# Side-chain changes in a minibinder against a PucR family regulator

The starting design was a 65-residue, three-helix minibinder that lay against a helical surface of its target, a PucR family transcriptional regulator from Actinomadura (possibly a single domain of it). All structures and binding effects described here came from computation rather than experiment.

Target sequence: MEPGFRDALLATLETWLECEGSAARAADRLFCHRNTVLNRLRKIEQLTGRTLARPGDLVELVLALSALRLHGAADGAHAEGPPARNGDGRPSR

Starting design: MSESERRFNEMVRQVTPFLKEKGVSEEERSRKVAYMEANFPDLIDISPEEFMRRIKEAYSALENA

Here is the predicted structure of the unmutated complex.
């Protein structure tokens, strides 16, 4: 097992989501190069068989990430920042 | 109730116990349900059972990375 590699992948995915899909902003927050973010996101796609550009696949990854609780070791201290302030895309439109 | 609404409700029913078993708080589970609802048009072609299977596969893949 590669120490810290999984944590880096998951932190990158979570940060990328918080940055509304901006690899550049995620790289700034992670103090790494933009290419590092892109490479990690590609690794996530390879490991999971999911494509981040497909919104349904992304939903599946978001739910899996929540279940892993990457940053939620201590439940009481955390406001659970708004996980997805997305625009609603209802089918009836 | 439409078929789409029945399918969404069943997705929620299958996802909720999984998240609860993993220790996801009630507040966060509610936010995830809202997230699923907001993105449901992109889930309309997958059965609830296949959706849950895919989530578990993704969880395993990420856990074992």
């Amino acid at each position: 097992m590669e120490p810290g590699f999984r944590d880096a992948l998951l932190a990158t995915l979570e940060t990328w989501l918080e940055c509304e899909g901006s690899a550049a902003r995620a790289a700034d927050r992670l103090f790494c190069h933009r290419n590092t973010v892109l490479n990690r996101l590609r690794k996530i796609e390879q490991l999971t068989g999911r494509t981040l550009a497909r919104p349904g696949d992304l939903v599946e990854l978001v739910l899996a990430l929540s279940a892993l609780r990457l940053h939620g070791a201590a439940d009481g201290a955390h406001a659970e920042g708004p996980p997805a302030r997305n625009g609603d895309g209802r089918p009836s439109r | 109730m439409s078929e789409s609404e029945r399918r969404f409700n069943e997705m929620v029913r299958q996802v909720t116990p999984f998240l609860k078993e993993k220790g996801v708080s009630e507040e966060e589970r509610s936010r995830k349900v809202a997230y699923m609802e907001a993105n449901f048009p992109d889930l309309i072609d997958i059965s609830p059972e296949e959706f849950m299977r895919r989530i578990k596969e993704a969880y395993s893949a990420l856990e074992n990375a």

Binder helix 1 touched target A67, and helix 2 ran along target P55, V59, V62, L63 and S66. Helix 3 covered a patch that included target T48, E60, L63 and L68, with its end near target R6. Below, residues belong to the binder unless marked as the target's. Each design was compared with the working design, the best one up to that point.

## K22F and E37Y

K22 in helix 1 rested against target A67, while E37 in helix 2 had no steady partner. With both made aromatic, predicted affinity was far lower. The binder could no longer be placed reliably, leaving no contacts to show which change was responsible.

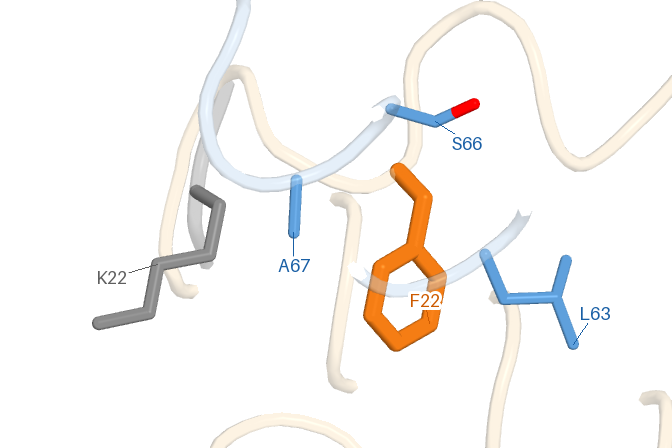
K22F overlaid on the earlier complex near target L63, S66 and A67, with the old side chain gray, the new one orange and target residues blue. Only one of the repeated predictions is pictured each time, with dashes for its possible hydrogen bonds; only those that persist from model to model count as bonds in the text.

## R7Q and D42A

R7 in helix 1 made no lasting target contact, and D42 in helix 2 touched target P55. The pair was computed to be favorable, and this became the working design. Q7 stayed free, while A42 kept the proline contact. A methyl group may suit that nonpolar ring better than a carboxylate, although neither change was tested alone.

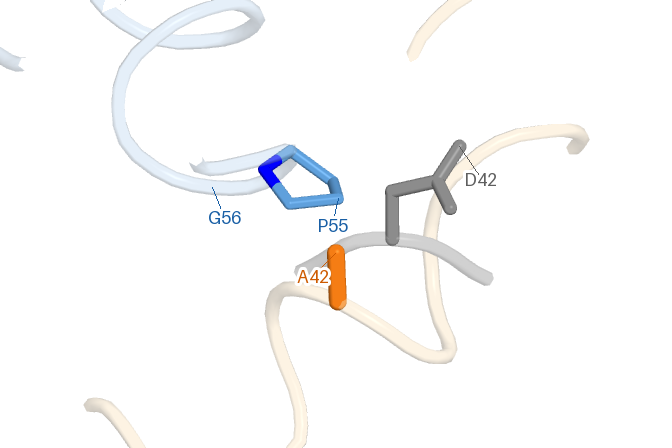
D42A beside target P55 and G56.

## R54F and I55S

In helix 3, R54 formed salt bridges with target D57 and E60 and a backbone hydrogen bond with target R50. I55 lay against target E60 and L63. Replacing both was predicted to be severely damaging, and no dependable binding arrangement emerged. Losing charge pairing and neighboring nonpolar bulk together was a plausible cause.

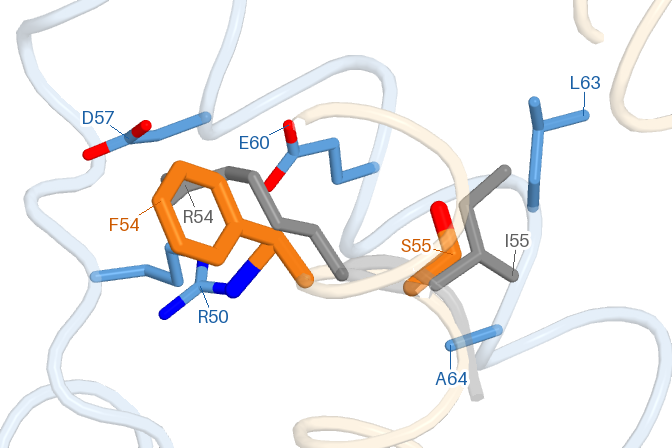
R54F and I55S with target R50, D57, E60, L63 and A64.

## V24F and A61F

V24, in the loop after helix 1, grazed target S66, A67 and R69, and A61 in helix 3 met target T48. This design was a poorer predicted binder. F24 contacted target S66, A67 and L70, and F61 added target L47. However, the binder shifted, separating K32 from target V62 and L62 from target L68. The rings may have gained their contacts at the expense of the existing fit.

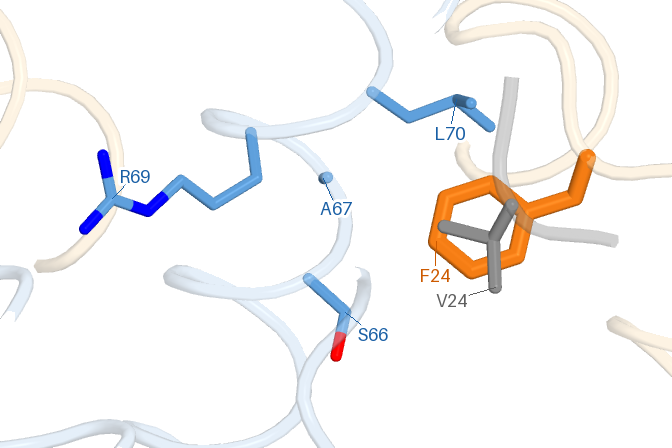
V24F among target S66, A67, R69 and L70.

## K32D and A58V

K32 in helix 2 lay along target V62 and L63 and hydrogen-bonded to target S66. A58 in helix 3 only brushed target T48, R50, L61 and A64. Predicted affinity was higher with these changes, and both were carried forward.

The binder settled into a shifted position, with V58 nestled against the residues that alanine had scarcely reached. D32 retained the contact with target L63 and the hydrogen bond to target S66. Valine probably filled spare room, but its contribution could not be separated from that of the aspartate.

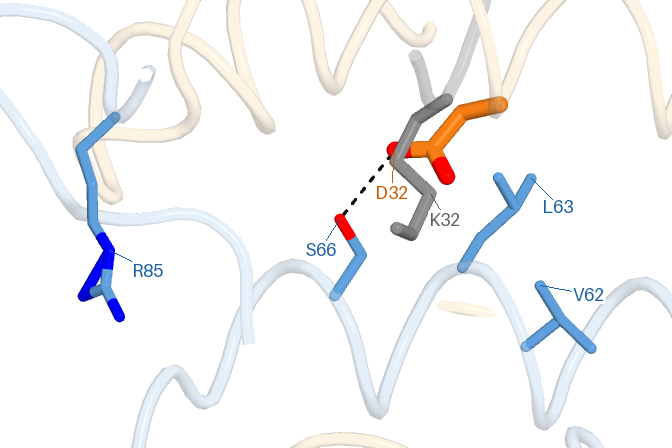
K32D with target V62, L63, S66 and R85.

## S25Q and Y59W

Loop residue S25 had no stable contact, whereas Y59 in helix 3 covered target A67 and L68. Predicted affinity was essentially unchanged, so the working design stood. Q25 remained free, and W59 added target A64 and a hydrogen bond to the backbone of target A67. These extra interactions brought no evident benefit.

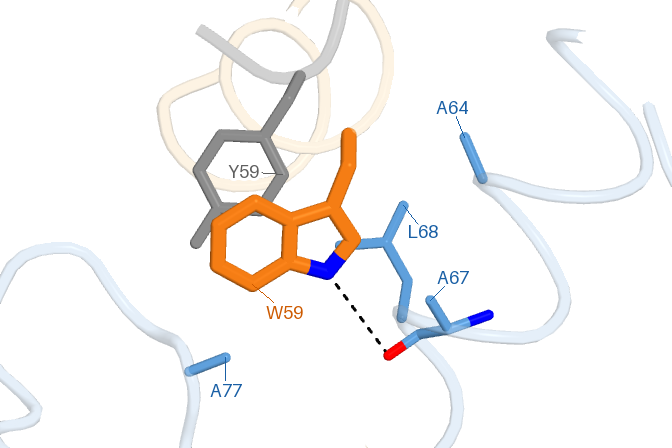
Y59W with target A64, A67, L68 and A77.

## E27A and Y35F

In helix 2, E27 had no regular partner and Y35 leaned on target V59 and V62. The changes were predicted to be tolerated but were not kept. F35 held both valines and also reached target L58, suggesting that this nonpolar patch did not need the hydroxyl. R54 lost its packing against target R50 and its salt bridge to target D57 without apparent net cost.

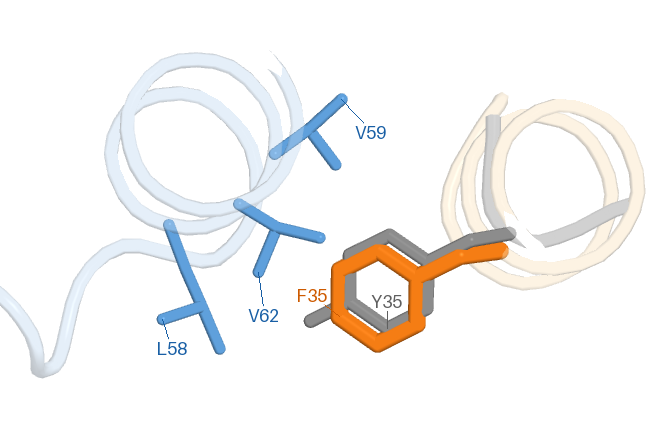
Y35F against target L58, V59 and V62.

## A42L and E57Y

A42 touched target P55, and E57 in helix 3 formed a salt bridge with target R50. The substitutions were computed to be strongly unfavorable. L42 still met the proline, but Y57 exchanged the salt bridge for contact with target T48. R54 also lost its hydrogen bond and packing with target R50 and its bridge to target D57. Disruption of this polar network was a likely cause, though leucine's bulk may have contributed.

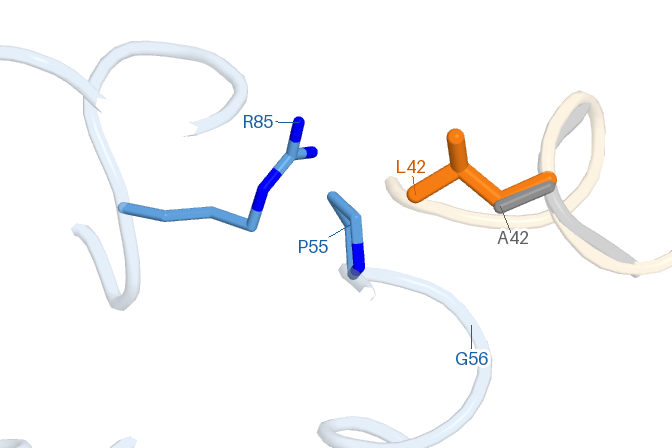
A42L near target P55, G56 and R85, with the old binder overlaid on the new complex.

## Y35F and E63K

Y35 sat on target V59 and V62. E63, late in helix 3, touched target L68 and made a backbone hydrogen bond with target R6. The result was a comparable predicted binder and was not adopted. F35 again added target L58, and K63 preserved the glutamate's interactions, which apparently did not depend on negative charge.

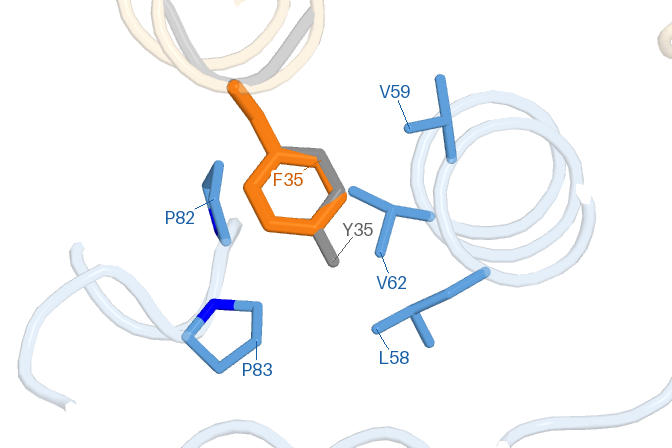
Y35F near target L58, V59, V62, P82 and P83, with the old binder superposed on the new complex.

## F18Y and G23L

F18 in helix 1 contacted target A67, while loop residue G23 had no steady contact in the working design. Predicted affinity was much lower after the changes, and the binder's placement became uncertain. Leucine may have strained a turn suited to glycine, or the added hydroxyl may have been costly to bury.

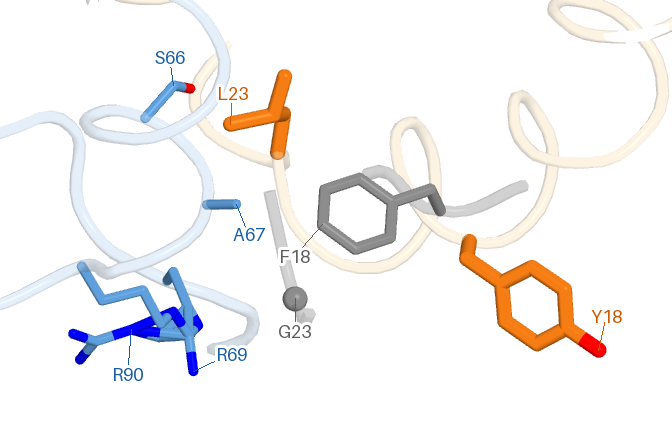
G23L and F18Y overlaid on the earlier complex, with target S66, A67, R69 and R90.

## F51E and I55A

F51 in helix 3 spanned target V59, E60 and L63, sharing the latter two with I55. This design was a far poorer predicted binder, with no well-defined complex. The changes removed hydrophobic surface and would have brought an acid near target E60, either of which could explain the loss.

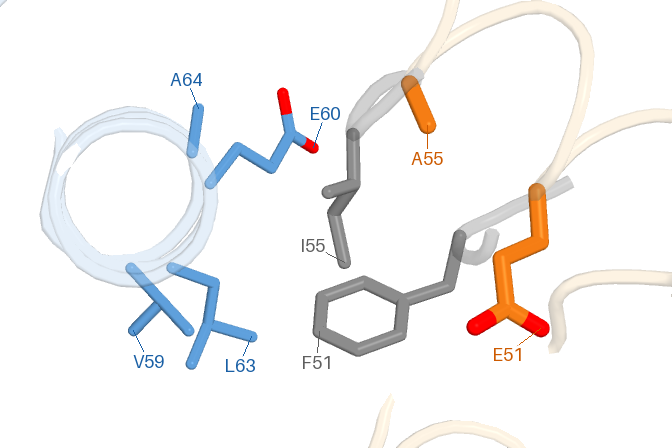
F51E and I55A superposed on the earlier complex, with target V59, E60, L63 and A64.

## V58L and E63D

V58 sat among target T48, R50, L61 and A64, and E63 engaged target R6 and L68. The pair was predicted to be highly damaging. L58 met target E60 instead of target A64, and A61 parted from target T48. D63 traded the backbone hydrogen bond for a salt bridge to target R6. The longer leucine may have fitted poorly, although the aspartate could not be excluded as a cause.

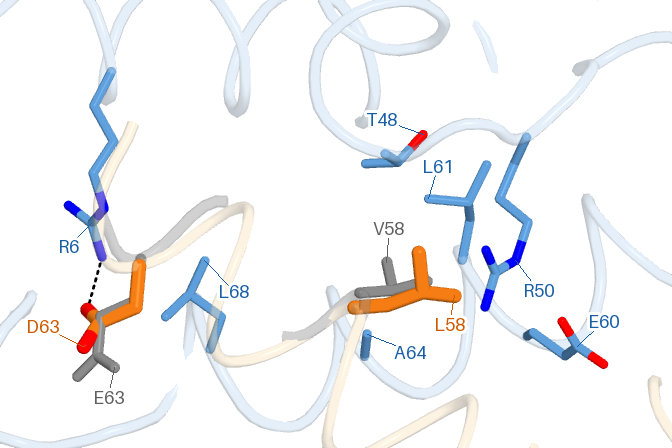
V58L and E63D with target R6, T48, R50, E60, L61, A64 and L68.

## L19F and V24I

L19 in helix 1 lightly touched target L63 and A67, and V24 skimmed target S66 and A67. Enlarging both was computed to be very unfavorable. F19 pressed more closely on the same partners, and I24 met target A67 and L70. The binder moved and R54 lost its bridge to target D57, suggesting that bulk here disturbed the wider fit.

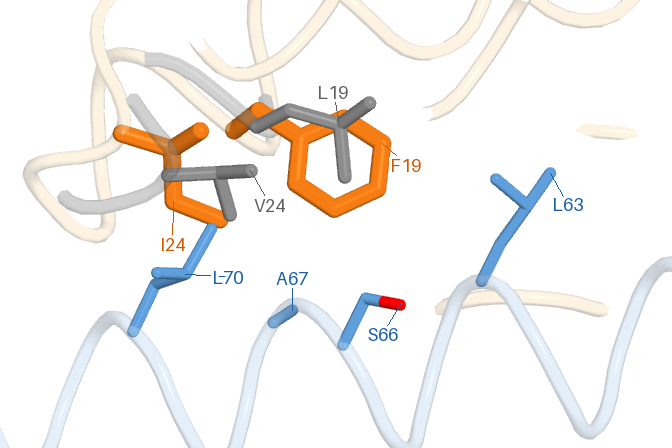
V24I and L19F beside target L63, S66, A67 and L70.

## E27I and N64D

Neither E27 in helix 2 nor N64 in helix 3 contacted the target consistently. With both replaced, predicted affinity was far lower. The new side chains also lacked partners, while V24 gained target L70 and R54 ceased to rest against target R50. That last loss had been tolerated before, so the contacts did not explain the result.

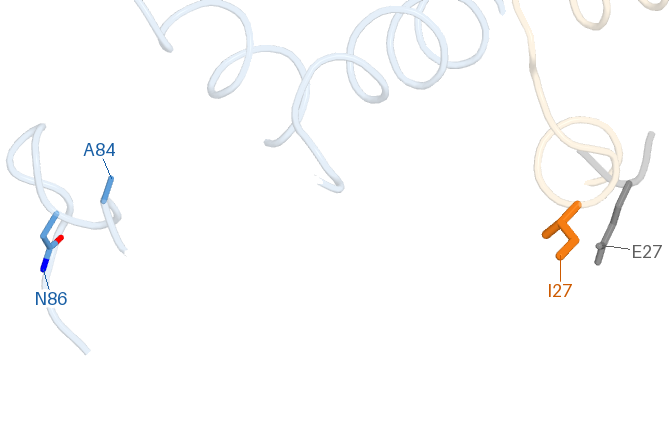
E27I with target A84 and N86.

## E28N and E63N

E28 in helix 2 just reached target S66, and E63 met target R6 and L68. The changes were computed to be neutral and were not retained. N28 had no steady partner, and L62 gained target I44. N63 hydrogen-bonded to target R6 and still touched target L68, again implying that the charge was dispensable.

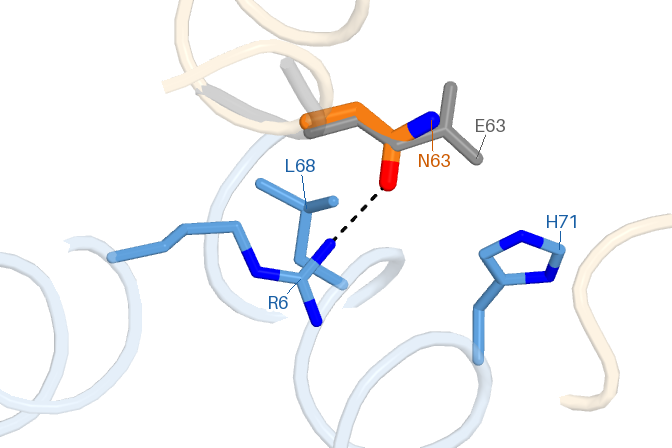
E63N with target R6, L68 and H71.

## Y35F and I55V

Y35 lay over target V59 and V62, and I55 over target E60 and L63. Trimming both was predicted to be tolerated, leaving the working design in place. F35 added target L58, V55 kept the isoleucine's partners, and V58 gained target E60. A smaller branched hydrophobic residue seemed sufficient at position 55.

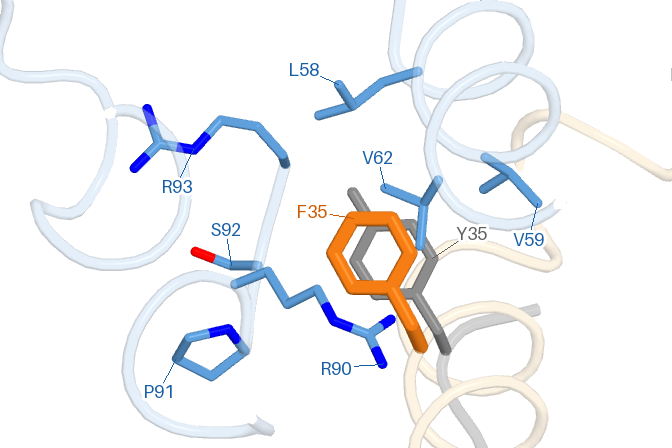
Y35F with target L58, V59, V62, R90, P91, S92 and R93.

## V24Q and V58Y

V24 made glancing contact with target S66 and A67, while V58 fitted among target T48, R50, L61 and A64. The design was a much poorer predicted binder and could not be positioned with confidence. Tyrosine was plausibly too large for the valine's site, though the loop change may also have mattered.

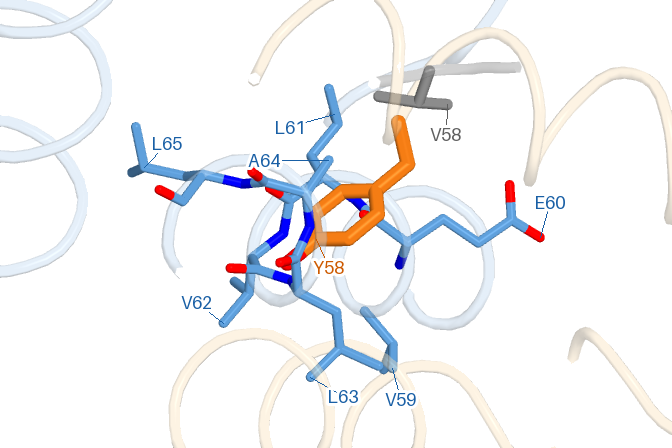
V58Y overlaid on the earlier complex, with target V59 through L65.

## The final design: R7Q, K32D, D42A and A58V

The best design overall carried R7Q, D42A, K32D and A58V. Its predicted affinity was far higher than that of the starting design, and its interface was modelled with confidence.

Final design: MSESERQFNEMVRQVTPFLKEKGVSEEERSRDVAYMEANFPALIDISPEEFMRRIKEVYSALENA

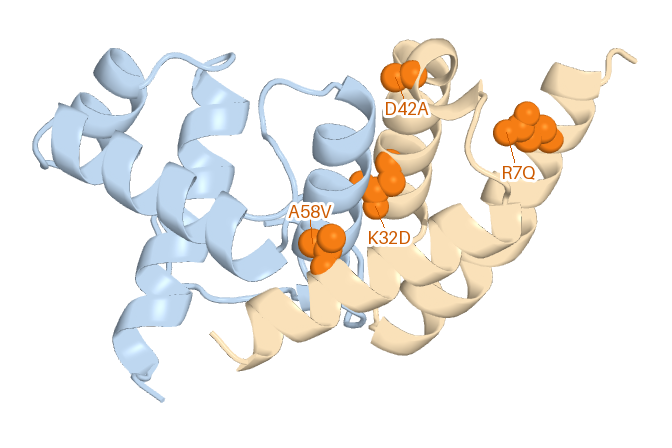
The final complex, with the target pale blue, the binder pale orange and the side chains changed from the start as orange spheres.

## What the predictions favored against this target

The predictions favored close nonpolar coverage of the target helix from V59 to L68, bordered by salt bridges. Because changes came in pairs, preferences at single positions remained inferences.

Binder helix 3 carried much of the interface through F51, a branched hydrophobic residue at 55 (isoleucine or valine), valine at 58, an aromatic at 59 (tyrosine or tryptophan) and L62. Beside these, R54 paired with target D57 and E60, and E57 with target R50. In helix 2, the favored designs had tyrosine or phenylalanine at 35, alanine at 42, and an aspartate at 32 that hydrogen-bonded to target S66. F18 and K22 covered target A67, while position 63 accepted glutamate, lysine or asparagine.

The predictions disfavored designs that exceeded valine's size at 58, stripped hydrophobic bulk from 51 and 55, removed the charge at 54 or 57, or put larger residues in the end of helix 1 and the following loop. Extra contacts alone did not ensure higher predicted affinity.